# Mutating an antibody Fv against IscA

The target is the Fe-S cluster assembly iron-binding protein IscA from Catenuloplanes.

Target sequence: MFMVTGNAAEVIRRLAERERAPSGAGLRIAADPRAGELTVGLSPRPSQGDTVLQAGGAYLFLCPVALQALDDKALDATMTEDGDVDFVMADQPR

Starting Fv, numbered sequentially along each chain: VH: QITLKESGPTLVKPTQTLTLTCTVSGFEMDFIIINWIRQPPGKALEWLGVIFVLGGKRYNAAFMSRLTITKDNSKNQVVLTMNNMDPVDTATYYCARLRNYNNRKYLNYWGQGTLVTVSS VL: DIQMTQSPSSLSASVGDRVTITCKASQDIDDYLAWYQQKPGKAPKLLIYDASSLKTGVPDRFSGSGYGTDFTFTISSLQPEDIATYFCQQHLNDSITFGQGTKLEIK

This is the structural model for those sequences.
Amino acid sequence: MFMVTGNAAEVIRRLAERERAPSGAGLRIAADPRAGELTVGLSPRPSQGDTVLQAGGAYLFLCPVALQALDDKALDATMTEDGDVDFVMADQPR
Amino acid sequence: QITLKESGPTLVKPTQTLTLTCTVSGFEMDFIIINWIRQPPGKALEWLGVIFVLGGKRYNAAFMSRLTITKDNSKNQVVLTMNNMDPVDTATYYCARLRNYNNRKYLNYWGQGTLVTVSS
Amino acid sequence: DIQMTQSPSSLSASVGDRVTITCKASQDIDDYLAWYQQKPGKAPKLLIYDASSLKTGVPDRFSGSGYGTDFTFTISSLQPEDIATYFCQQHLNDSITFGQGTKLEIK
């Protein structure tokens, strides 16, 4: 199962506040299978077919392809003093 | 504490195939987008290509006929293969990690670079 | 492909001088522009992202501005350690392109 670290949840929450996102906004992770890319960005709501996760007061929206690709992974994040955000994936601790 | 390190330095003869390995350390994650960039002596940077998280690839059109980028997530390694090397391909080759959030993409970590010399 | 034309190609200045480097994109790239510093014998280092945002730890004498096609990188008071080649980079689309670079020397 995809897992979200407390640090990542905090970064998502701060990002939504900074950008004045509507209530219920979350981080959306989507895939472009033709490009082989995962895209990450703030979304005001889930898209149809998304799986919705809630962790540490943050919402995540995973498209079906992303959910399958990230199975058994953990999302972590950093935020710099300048407010720049970097999301990373890791294997889950056992 | 994220580090990138290219294999080498490497000496190849004209027409031979170059293989370079970029090893990523300090990351425990599969969310790594690696670019290869080269810099001929005294010249500008040339982007070669990228491999994305799900294995999708893009290559600079000038090199795409002889360029292959692959990755092995279990070893945190990305491999550049370039066929039919020529003396003009002599350069320092870099791997660099692409940061991607909200489609804003820039190279936030670079390897130290490795010299590739192509000569008879 | 989006071409980046950087000028000047080389520049000599004295310590304390204001230095300006420009980068022009062949098409509108909004603020999808980064500036890198490459000291002799070393890999490039990111200084500025999103045209004007300083990376943490970069001195205040460095700045960037611009939107669309015309971008400016400035060193407000040149220091001896600023000897380097400076590159711009666009990332509006999936293909990365760099400016040709500006070699900065101290006179």

Nothing here is measured in the laboratory: all structures and effects on binding are model predictions.

1. What happens when VH E28P puts a proline into CDR-H1? Prediction: computed binding is about the same as for the starting design. VH Glu28 only grazes target Met89, Ala90 and Asp91, and proline makes no lasting contact, so there is apparently little to lose. Some other contacts go too, including that of VH Met29 with target Val88. The starting design remains the incumbent.

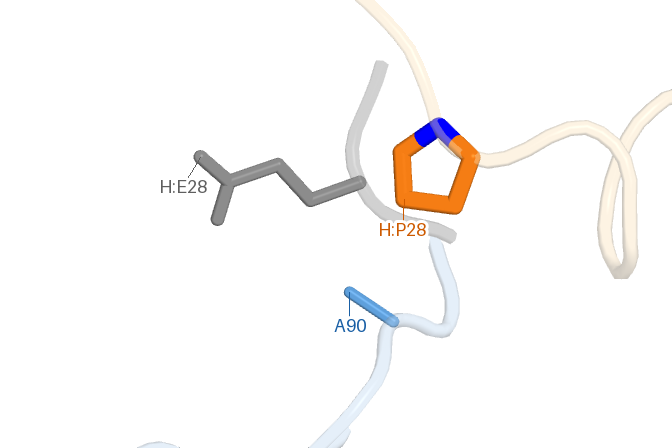
VH E28P beside target Ala90, with the old side chain in gray, the new one in orange and the target in blue. The close-ups each come from a single predicted structure, whose polar contacts are dashed; some don't hold up in repeat predictions, and the text doesn't count them.

2. How does VH Y101H, an exchange of rings in CDR-H3, fare? Prediction: the mutant is a poorer predicted binder. VH Tyr101 rests against target Leu15, Val40, Gly41 and Phe87, whereas the histidine version cannot be placed reliably. A smaller, more polar ring probably suits this hydrophobic patch less well. The incumbent stays.

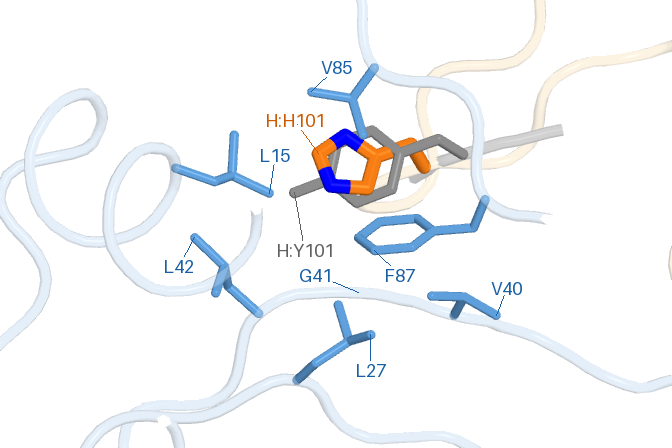
VH Y101H among target Leu15, Leu27, Val40, Gly41 and Phe87.

3. What comes of adding an acidic side chain to CDR-H2 with VH G55D? Prediction: computed binding goes up. Glycine and aspartate alike merely brush target Gly36, so local contacts do not explain the gain. Farther off, VH Glu28 gains a salt bridge to target Lys73, a backbone hydrogen bond with Met89 and contact with Ala90, while VH Met29 and Asp30 lose some packing. The effect may be indirect. This mutant becomes the incumbent.

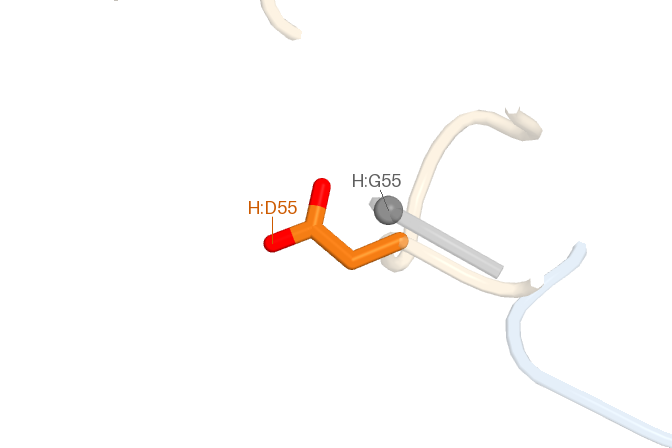
VH G55D, with no target residue near enough to be drawn.

4. What if VH Y101F removes the hydroxyl from the CDR-H3 ring? Prediction: this is predicted to strengthen binding. VH Phe101 keeps the contacts with target Leu15, Val40, Gly41 and Phe87 and adds Leu27. Next door, VH Asn102 gains a hydrogen bond to the backbone of target Leu42, though VL Thr56 loses one to target Asp82. Taken with the histidine result, this suggests that the patch prefers a wholly nonpolar ring. The mutation is kept.

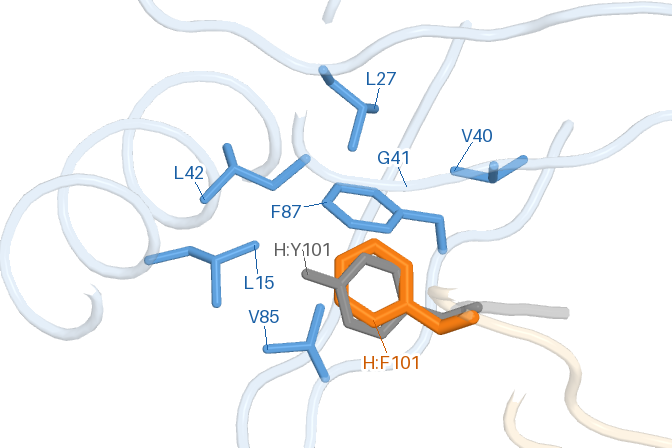
VH Y101F among target Leu15, Leu27, Val40, Gly41 and Phe87.

5. How do VH L98M and VH Y106R in CDR-H3 perform together with VL K55R in CDR-L2? Prediction: the combination is a better predicted binder. VH Arg106 forms a salt bridge with target Asp84, where tyrosine offered a hydrogen bond. VL Arg55 lies against target Asp82 and forms a salt bridge with it, whereas lysine hardly reached it. VH position 98 has no stable target contact as either leucine or methionine, but VH Arg99 gains a salt bridge to target Asp86. Charge pairing along this acidic stretch plausibly helps, although no single mutation can be credited. All three are carried forward.

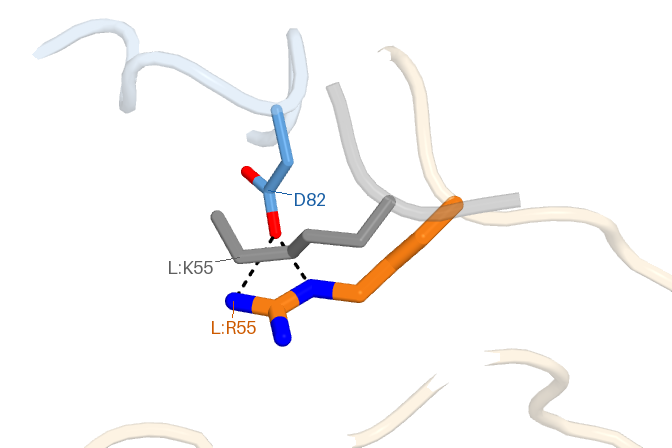
VL K55R beside target Asp82.

6. What follows from combining VH G56T in CDR-H2, VL R55Y in CDR-L2 and VL D94K in CDR-L3? Prediction: computed binding goes down sharply. In the incumbent, VH Gly56 shares a backbone hydrogen bond with target Gly36, VL Arg55 pairs with target Asp82, and VL Asp94 sits near the like-charged target Glu37. The mutant has no dependable modelled position. Losing the salt bridge or the flexible glycine could outweigh any relief of repulsion, but the effects cannot be separated. None of the three is kept.

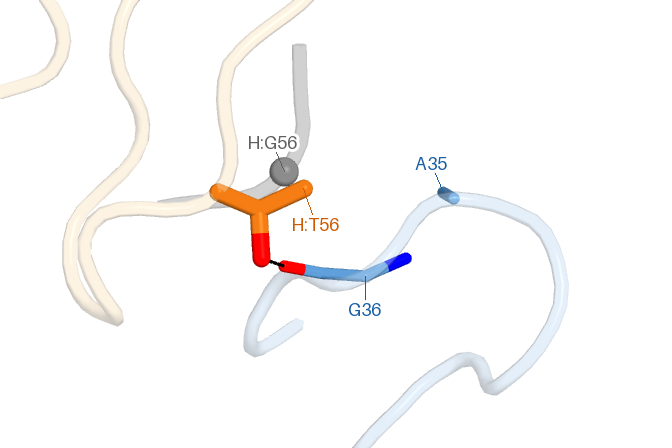
VH G56T beside target Ala35 and Gly36.

7. What does VH F31S do by trading a large CDR-H1 ring for a small polar side chain? Prediction: the mutation is predicted to be advantageous. VH Phe31 touches target Leu38, Val40, Phe87, Val88 and Met89. Serine retains only the packing against Val88, but adds a hydrogen bond to the backbone of Met89. Meanwhile, VH Phe27 settles against target Asp86 and VH Arg99 against target Asp84. A hydrogen bond to the strand, perhaps with a closer fit nearby, seems worth more here than broad hydrophobic contact. Serine joins the incumbent.

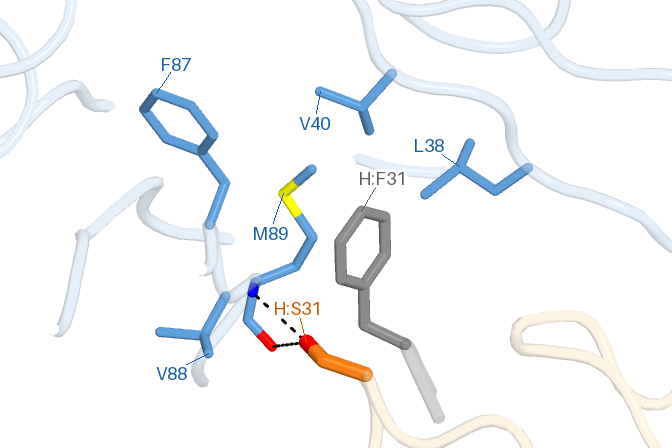
VH F31S with target Leu38, Val40, Phe87, Val88 and Met89.

8. Suppose VH S31K, VH G56S and VH R97H alter all three heavy-chain CDRs at once: what then? Prediction: the result is a far poorer predicted binder. VH Lys31 touches target Met89 without serine's hydrogen bond. VH Ser56 bonds to the backbone of target Ala35, replacing glycine's backbone bond with Gly36. VH His97 scarcely reaches target Asp86, with which arginine formed a salt bridge, and the bridge from VL Arg55 to target Asp82 also disappears. Any of these losses may contribute. The incumbent stands.

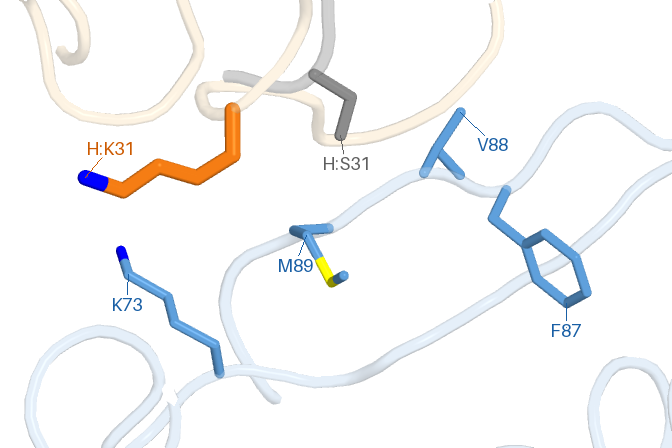
VH S31K with target Lys73, Phe87, Val88 and Met89.

9. How does CDR-H3 respond to a proline, in VH N102P? Prediction: it is predicted to be severely damaging. VH Asn102 makes a backbone-to-backbone hydrogen bond with target Val40, lies against Gly41 and bonds to the backbone of Leu42. With proline, no trustworthy bound arrangement emerges. Proline lacks an amide hydrogen and restricts the backbone, so it probably disrupts pairing with this target strand. Asparagine stays.

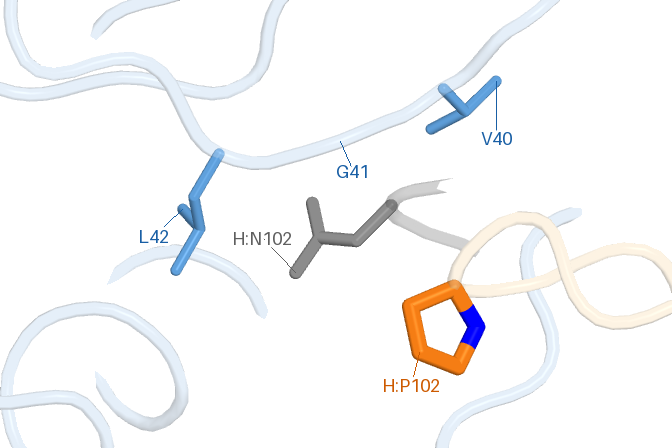
VH N102P alongside target Val40, Gly41 and Leu42.

10. What is the effect of VH R97Q, which leaves the base of CDR-H3 with a polar but neutral residue? Prediction: it is predicted to weaken binding greatly. The salt bridge from VH Arg97 to target Asp86 is lost, and glutamine finds no lasting partner on the target. VH Phe27 also loses its packing against target Asp86 and Val88. The charge pair appears to be an anchor, and the incumbent is retained.

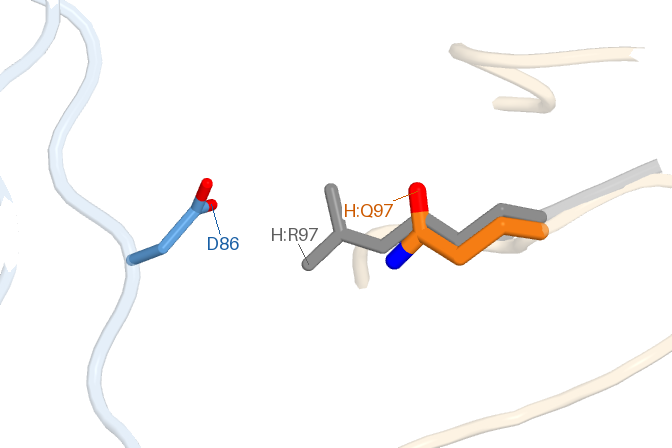
VH R97Q beside target Asp86.

11. What does adding a hydroxyl in CDR-H2, through VH F52Y, bring? Prediction: computed binding is essentially unchanged. Both rings lie against target Glu37, and the hydroxyl picks up no new interaction, which may explain the indifference. The incumbent keeps phenylalanine.

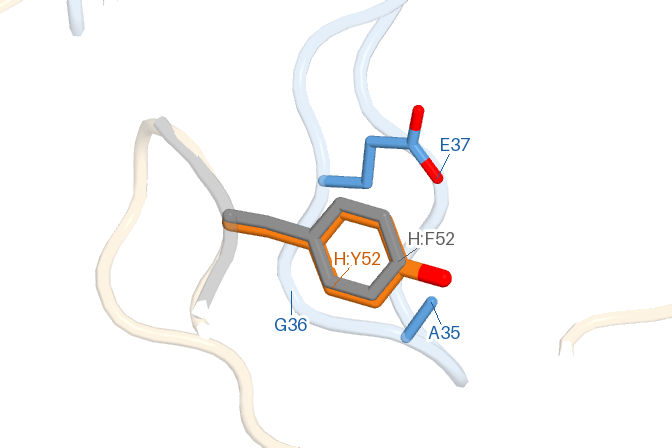
VH F52Y near target Ala35, Gly36 and Glu37.

12. And if VH F52G removes that side chain altogether? Prediction: the mutation is predicted to be tolerated, with no clear gain or loss. Glycine only skims target Glu37, where the ring rested. VH Leu54 gives up its contacts with target Gly36 and Glu37, including a backbone hydrogen bond, and gains one with Ala69. The ring seems dispensable, perhaps because the loop can resettle. The incumbent is unchanged.

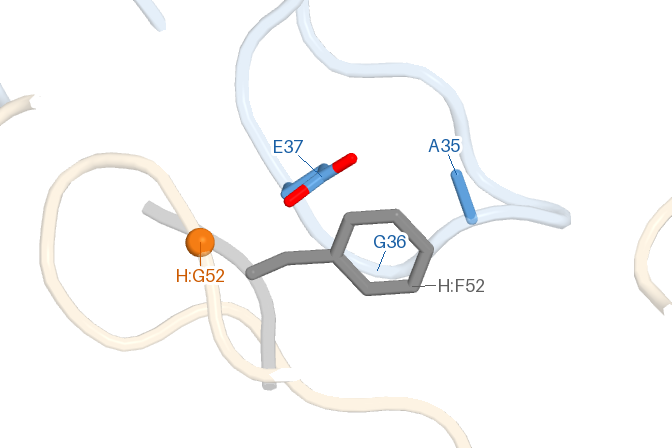
VH F52G near target Ala35, Gly36 and Glu37.

13. How does a short polar side chain serve at the base of CDR-H3, in VH R97S? Prediction: computed binding goes down steeply. Serine makes no persistent target contact, so the salt bridge to target Asp86 vanishes. This time no other contact is lost, which supports the inference that arginine's charge and reach are what matter. The mutation is dropped.

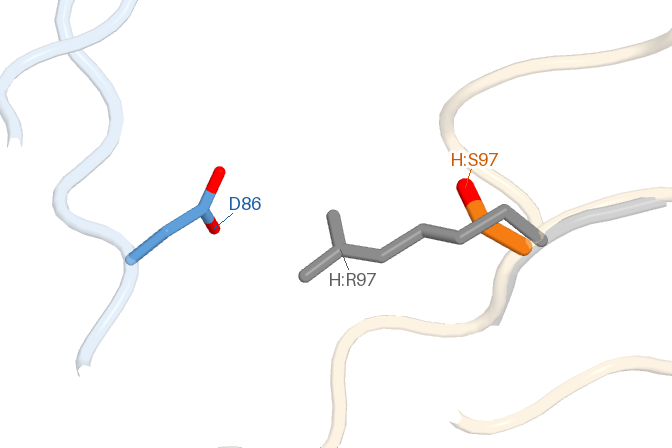
VH R97S beside target Asp86.

14. What changes when VH F27H puts a more polar ring in CDR-H1? Prediction: the mutant is about as good a predicted binder as the incumbent. VH Phe27 sits against target Asp86 and Val88, which histidine only grazes. A new contact between VH Tyr109 and target Thr80 may compensate. Phenylalanine is retained.

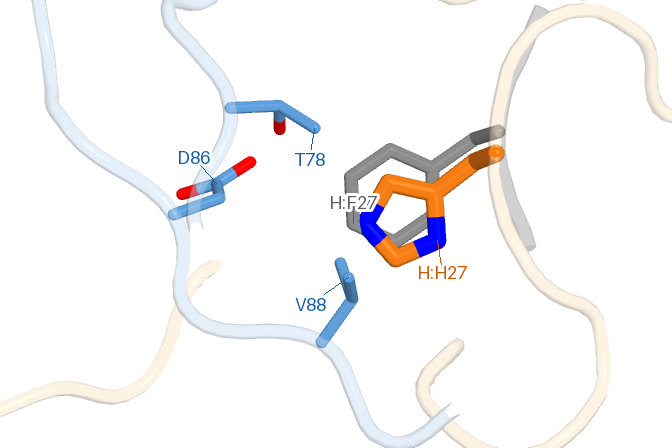
VH F27H with target Thr78, Asp86 and Val88.

15. Where does VL T56N, a swap of polar residues in CDR-L2, lead? Prediction: computed binding holds roughly level. Asparagine still touches target Asp82 but lacks threonine's hydrogen bond to its backbone, suggesting that this bond contributes little. The incumbent stays.

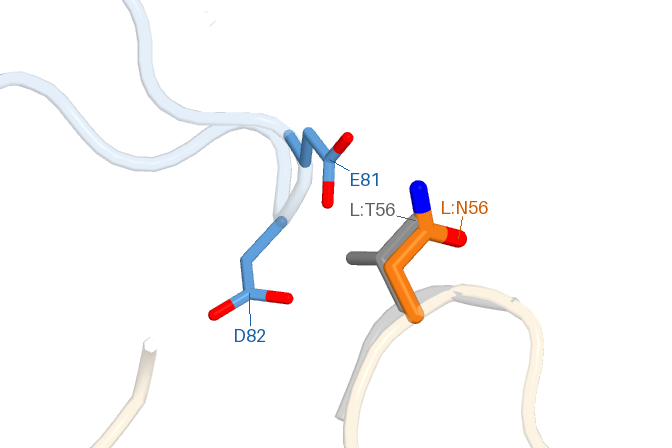
VL T56N near target Glu81 and Asp82.

The best design overall is the incumbent from trial 7, a far better predicted binder than the start. It carries VH F31S, G55D, L98M, Y101F and Y106R, plus VL K55R.

Final sequence: VH: QITLKESGPTLVKPTQTLTLTCTVSGFEMDSIIINWIRQPPGKALEWLGVIFVLDGKRYNAAFMSRLTITKDNSKNQVVLTMNNMDPVDTATYYCARMRNFNNRKRLNYWGQGTLVTVSS VL: DIQMTQSPSSLSASVGDRVTITCKASQDIDDYLAWYQQKPGKAPKLLIYDASSLRTGVPDRFSGSGYGTDFTFTISSLQPEDIATYFCQQHLNDSITFGQGTKLEIK

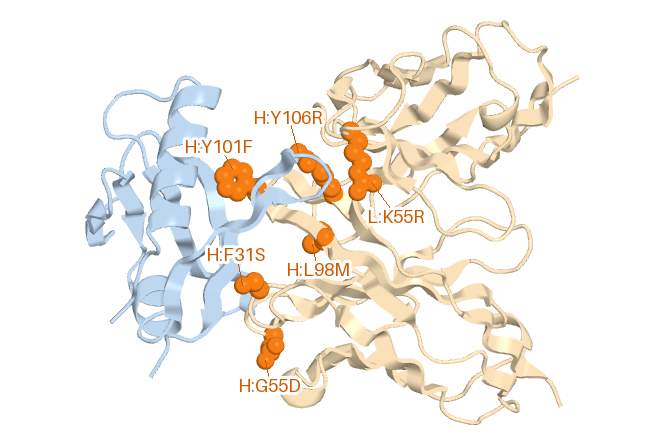
The final complex, with the target in pale blue, the binder in pale orange and side chains that differ from the start as orange spheres.

What, then, does IscA want from a binder? The predictions favor arginines facing target Asp82, Asp84 and Asp86. The evidence is clearest for VH Arg97, while VH Arg106 and VL Arg55 are supported only as part of a group, and VH Arg99 only by its contacts. They also favor a nonpolar ring at VH 101 against target Leu27, Val40 and Phe87, a residue at VH 102 that can pair with the backbone of target Val40, and a small hydrogen-bonding side chain at VH 31 beside target Met89. Aspartate is preferred to glycine at VH 55, for unclear reasons.

VH 27, VH 52 and VL 56 accept the substitutions tried, without predicted benefit. The changes to avoid, on these predictions, are replacing VH Arg97 with a shorter neutral residue, putting histidine at VH 101 and placing proline at VH 102.